# Working through a nanobody interface on a MarR-type domain

The surface this nanobody covers on its target, an HTH marR-type domain-containing protein, has three parts: a hydrophobic patch, a basic stretch with exposed backbone, and a long helix carrying both kinds of charge. All structures and binding outcomes here come from prediction, and nothing has been measured.

Target sequence: MKKRESLVLDEKDDEAVHIFTELGMPKNMAKTLLYLSQVPECKSVDIEQCANMRQPEVSNTINELRKRGWIQKRDLKKKGKGRPVHIYKPTTNLSEILKTFEQEKLKEFEIVKKDISNLKNIIESR

Starting nanobody: QVQLQESGGGLVQAGGSLRLSCAASGSIRRVYRFGWYRQAPGKEREFVAGIFWNGTINYADSVKGRFTISRDNDTVYLQMNSLKPEDTAVYYCAAFNSLFGAGAGSRDYWGQGTQVTVSS

Co-folded model of the target and the binder:
């Protein structure tokens, strides 16, 4: 069985992160979403290792993703011992996020078009 | 600026239903997402349901099949059915004018919250 490629983000992932950041997504959010798109669920340490992020960065990014409802946390309780293990999984796949993002950009464009049209009407009605 | 006002909270027996409302006013045409969140005493605030401007909806697993988010113009609703004592919390409406929360002018807007108490 081949080792899972998501242990470390590869060059294609780095390219995707770059494009996401140019589009306005924070780098750590892009890295985390790309990792999560390749696994069904994970722990925070998996994100640390596979997305090459420090624990404070992982914690902040998880909070932002949970706030957007794109991942969720559940606690996996061991047999009465120790603290629960926090498990994170995507609640929205990356393709759906990309579709929503594309539609956000199209909405912004339509707003700009409408504003310009309104300005033309004001200017031309004099 | 976006103002949010929740209503519809209260006390209900387990198995019952409540409908929360969130009236939004202000610059809502640039709001990309509304959401419902909840916070029980001693717990962190958690996501419940979200609705995007394009109608896309997502739910926390703990409420799927029981809760329905919807939007009618400037009002966002949360229909809560088959309520459990675990659903007891202050419920907050939120609005976001940025998909990712980054960049100048990015803002999160929150209501004051409405209490939901589910008795056994």

Numbering is sequential along each chain, not by an antibody scheme. At the start, CDR3 covers the patch around target Trp70 and Phe101, CDR1 and CDR2 meet the helix from target Thr100 to Asp115, and the framework faces the basic stretch around target Lys67. Every replacement is in the binder.

## 1. Phe100Tyr

Phe100Tyr ranks level with the starting design, which remains the running best. In CDR3, tyrosine keeps most of the hydrophobic patch but loses target Met29 and a backbone hydrogen bond to target Arg68. The added hydroxyl seems tolerated without offering anything.

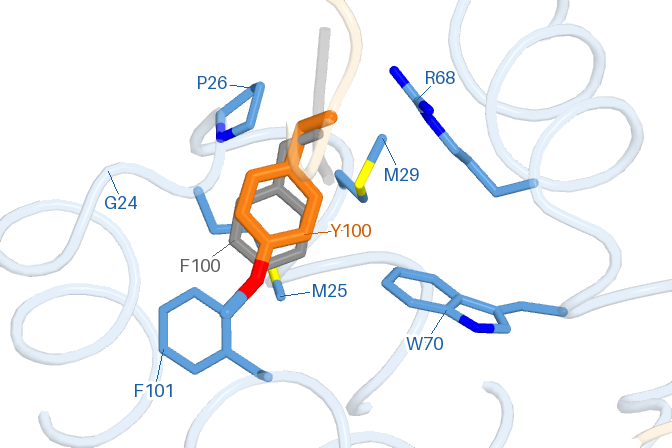
Phe100Tyr near target Met25, Trp70 and Phe101, with the old side chain gray, the new one orange and target residues blue. Dashes in these pictures mark polar contacts in a single prediction; a bond that most other predictions lack is treated as absent in the text.

## 2. Thr56Ser

Thr56Ser leaves computed binding about the same and is not kept. This CDR2 threonine only grazes target Glu96 and Thr100, and serine still brushes the latter, so the methyl group probably contributes little.

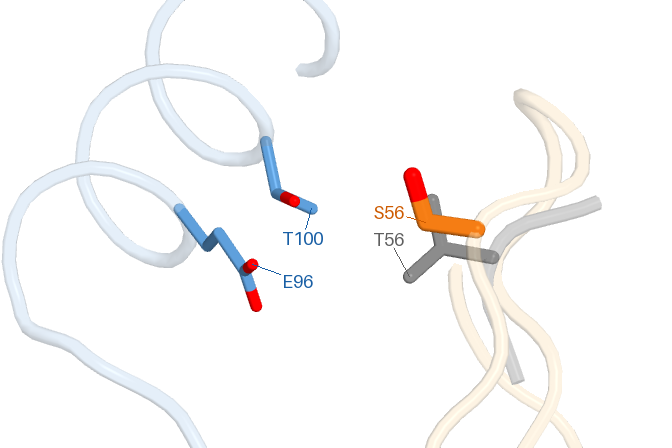
Thr56Ser beside target Glu96 and Thr100.

## 3. Trp53Phe

Trp53Phe scores above the start and becomes the running best. The smaller CDR2 ring still lies against target Gln103 and Lys107 and adds Glu104, perhaps fitting their aliphatic stems better. Contacts shift elsewhere too, with binder Phe100 reaching target Ile97, so the benefit may not be purely local.

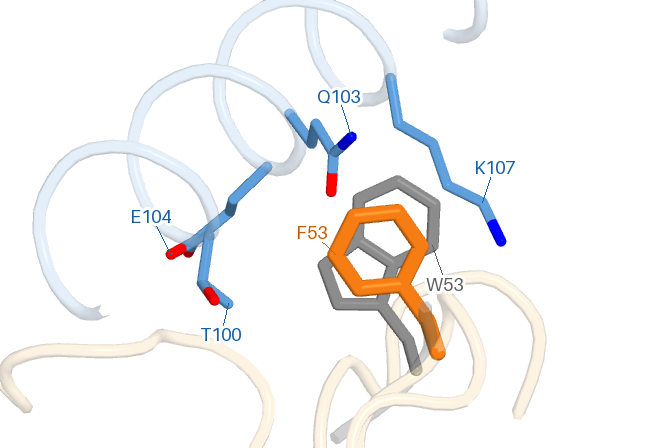
Trp53Phe with target Gln103, Glu104 and Lys107.

## 4. Phe100Lys

With Phe100Lys, computed binding goes down sharply. Phenylalanine sits among target Met25, Pro26, Met29, Trp70, Ile97 and Phe101, whereas the lysine variant cannot be placed reliably. The likely cause is the cost of burying a charge among nonpolar side chains.

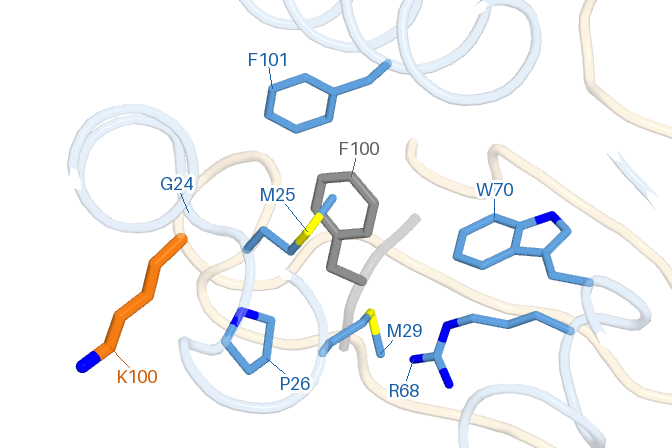
Phe100Lys laid onto the earlier design's pose, near target Met25, Trp70 and Phe101.

## 5. Arg30Met

Arg30Met ranks lower than the running best. In CDR1, methionine keeps arginine's contact with target Ile111 but cannot form its salt bridge to Asp115. Binder Asn58 also loses a hydrogen bond to the backbone of target Arg68, so this variant alone does not identify the cause.

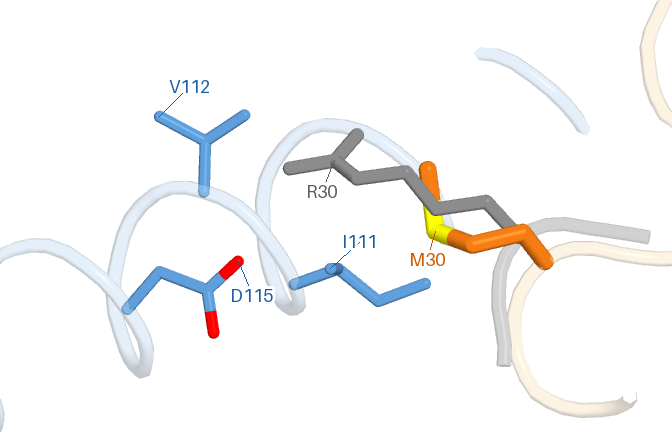
Arg30Met beside target Ile111 and Asp115.

## 6. Tyr32Phe

Tyr32Phe is predicted to be harmless but is not adopted. Either ring at this CDR1 position rests on target Glu104, Lys107 and Glu108, which suggests the hydroxyl is dispensable.

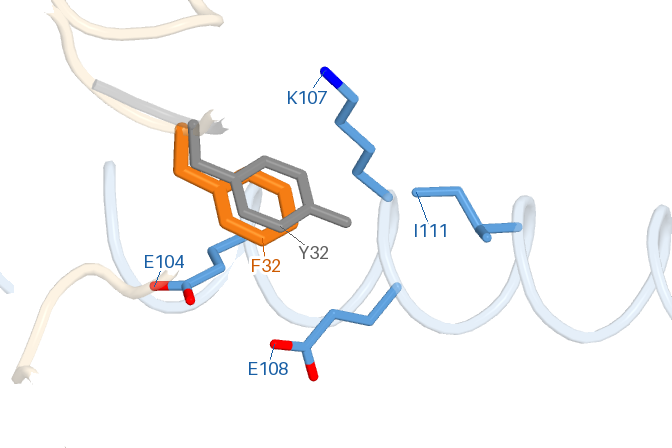
Tyr32Phe with target Glu104, Lys107 and Glu108.

## 7. Asn58Arg

Asn58Arg scores below the running best. The CDR2 asparagine hydrogen-bonds to the backbone of target Arg68 and Gly69, and arginine trades these for a bond to target Thr92. A short amide probably suits this spot better than a long cation near an already basic surface.

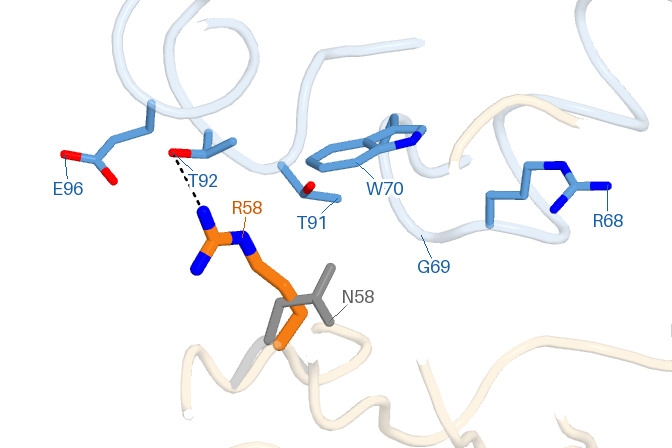
Asn58Arg among target Arg68, Gly69 and Thr92.

## 8. Ser98His

Ser98His makes no real difference to the ranking, so serine stays. This CDR3 residue skims target Glu104, and histidine adds only a glancing contact with Arg68. New contacts elsewhere, including binder Leu99 against target Glu104, bring no net gain.

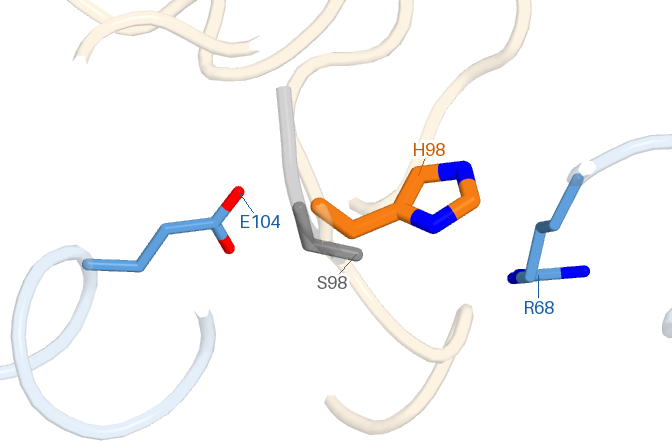
Ser98His near target Arg68 and Glu104.

## 9. Arg30Gln

Computed binding holds steady with Arg30Gln, and the running best is unchanged. Glutamine makes no lasting contact, giving up both target Ile111 and the Asp115 salt bridge. Losing that bridge therefore cannot by itself explain the methionine result.

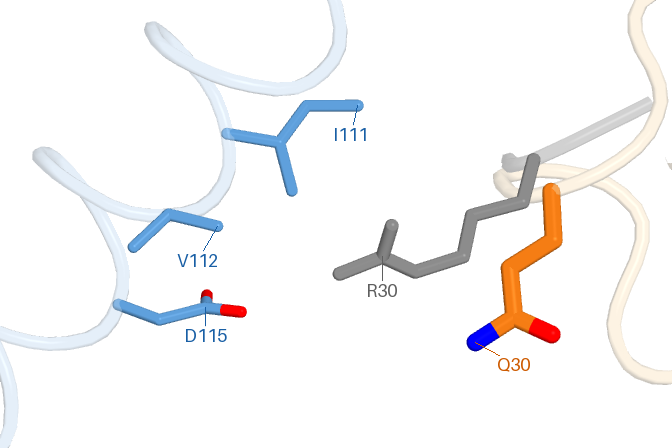
Arg30Gln beside target Ile111 and Asp115.

## 10. Phe52Arg

Phe52Arg is predicted to be very harmful. The CDR2 ring rests on target Thr100, and with arginine no trustworthy complex emerges. The site may need a nonpolar face, and a short contact list evidently does not make a residue expendable.

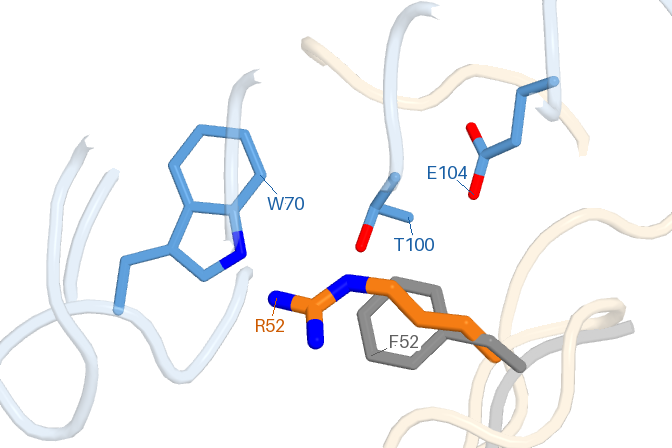
Phe52Arg with target Trp70, Thr100 and Glu104.

## 11. Arg29Asn

Arg29Asn scores on a par with the running best and is left out. This CDR1 position exchanges a salt bridge with target Asp115 for a backbone hydrogen bond to Lys107, while binder Arg30 slips off target Ile111. Again, an individual bridge here looks optional.

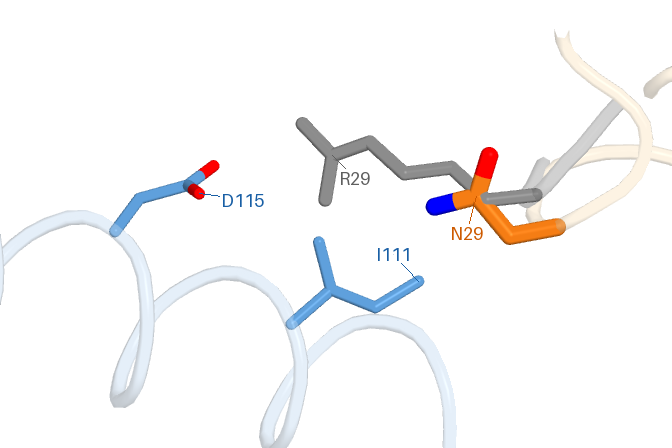
Arg29Asn near target Ile111 and Asp115.

## 12. Tyr32His

Tyr32His ranks about the same, so tyrosine remains. Histidine keeps target Glu104 but no longer lies against Lys107 or Glu108. New backbone hydrogen bonds from binder Arg29 and Val31 to target Lys107 may compensate.

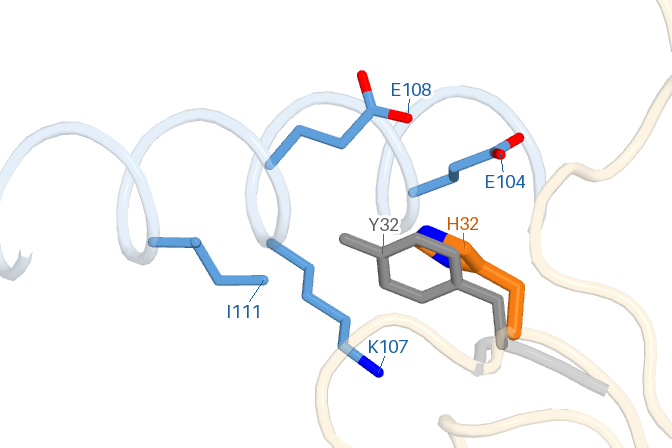
Tyr32His with target Glu104, Lys107 and Glu108.

## 13. Phe100Ile

Computed binding goes up with Phe100Ile, which is carried forward. Isoleucine touches only target Met25 and Phe101, less of the patch than the ring covers, so local contacts do not explain the gain. The binder may be settling differently, since its Phe47 and Asn58 now reach target Thr91 and its Ser98 backbone bonds to target Arg68.

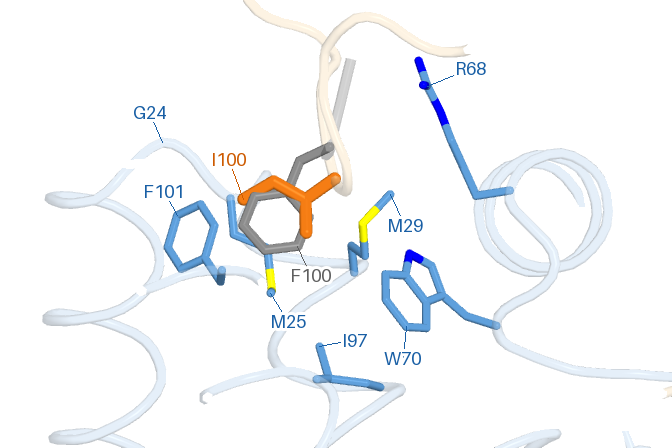
Phe100Ile among target Met25, Trp70, Ile97 and Phe101.

## 14. Thr56Gly+Ile100Phe

Thr56Gly+Ile100Phe ranks higher and becomes the running best. Binder Thr56, which in the preceding design hydrogen-bonds to target Glu96, gives way to a glycine that hardly meets it. The restored ring regains target Met29, Trp70 and Ile97.

This step does not separate the two replacements. However, the result differs from the lower-ranked variant 3 only by Gly56, so glycine appears helpful alongside binder Phe100, possibly through greater backbone freedom.

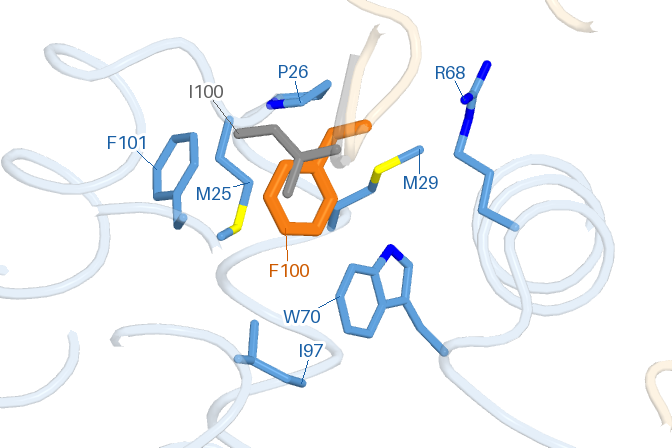
Ile100Phe among target Met29, Trp70, Ile97 and Phe101.

## 15. Tyr32Lys

Tyr32Lys is predicted to be helpful and joins the running best. By now the tyrosine only brushes target Glu104, whereas lysine runs along Glu104, Lys107 and Glu108 and forms a salt bridge with Glu108. Reach and positive charge plausibly supply what phenylalanine and histidine do not, although those were tried in an earlier background.

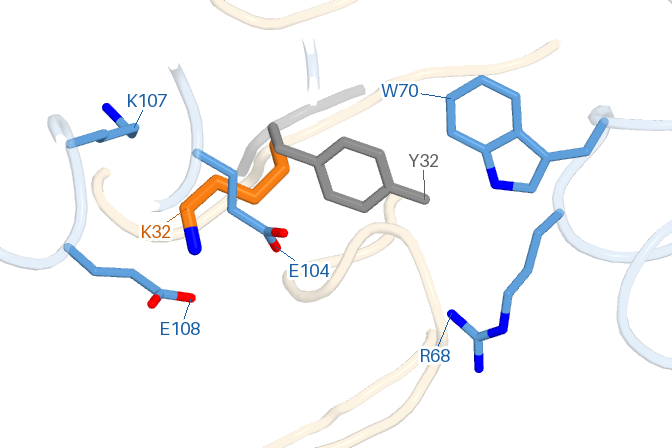
Tyr32Lys with target Glu104, Lys107 and Glu108.

## 16. Leu99Ile

Leu99Ile sends computed binding down, so leucine stays in CDR3. Isoleucine gains target Phe101 but loses packing against Trp70 and a backbone hydrogen bond to Glu104. CDR1 also loses contacts with target Lys107, Ile111 and Asp115. Branching next to the backbone may disturb how both loops sit.

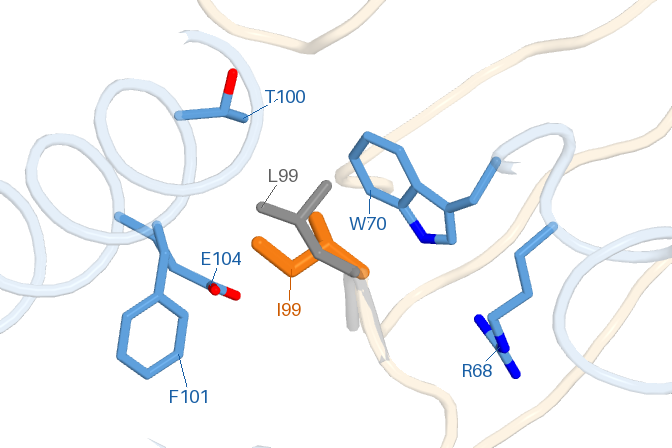
Leu99Ile among target Trp70, Thr100, Phe101 and Glu104.

## What this target wants

The overall best is variant 15, carrying Tyr32Lys+Trp53Phe+Thr56Gly. It ranks far above the start, and its interface is predicted with confidence.

Final nanobody: QVQLQESGGGLVQAGGSLRLSCAASGSIRRVKRFGWYRQAPGKEREFVAGIFFNGGINYADSVKGRFTISRDNDTVYLQMNSLKPEDTAVYYCAAFNSLFGAGAGSRDYWGQGTQVTVSS

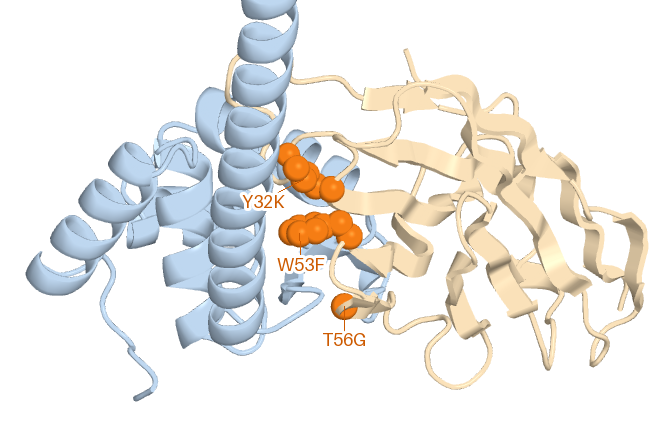
The final complex, with the target pale blue, the binder pale orange and side chains that differ from the start as orange spheres.

The predictions favor a nonpolar center: binder Phe100 in the patch around target Met25 and Phe101, with binder Leu99 and Phe52 against target Trp70 and Thr100. Binder position 100 also accepts isoleucine or tyrosine.

Along the helix they favor phenylalanine at binder position 53, glycine at 56, and a lysine at 32 that reaches target Glu108. Binder position 58 prefers asparagine to arginine beside the target's Gly69 backbone. Binder Glu44, Asp61 and Asp108 pair with basic target residues, though no variant tests them.

The predictions argue against positive charge at binder positions 52, 58 and 100, isoleucine at 99, and methionine at 30. Neutral amides are tolerated at 29 or 30, so preserving the nonpolar center appears to matter more than keeping any one salt bridge to target Asp115.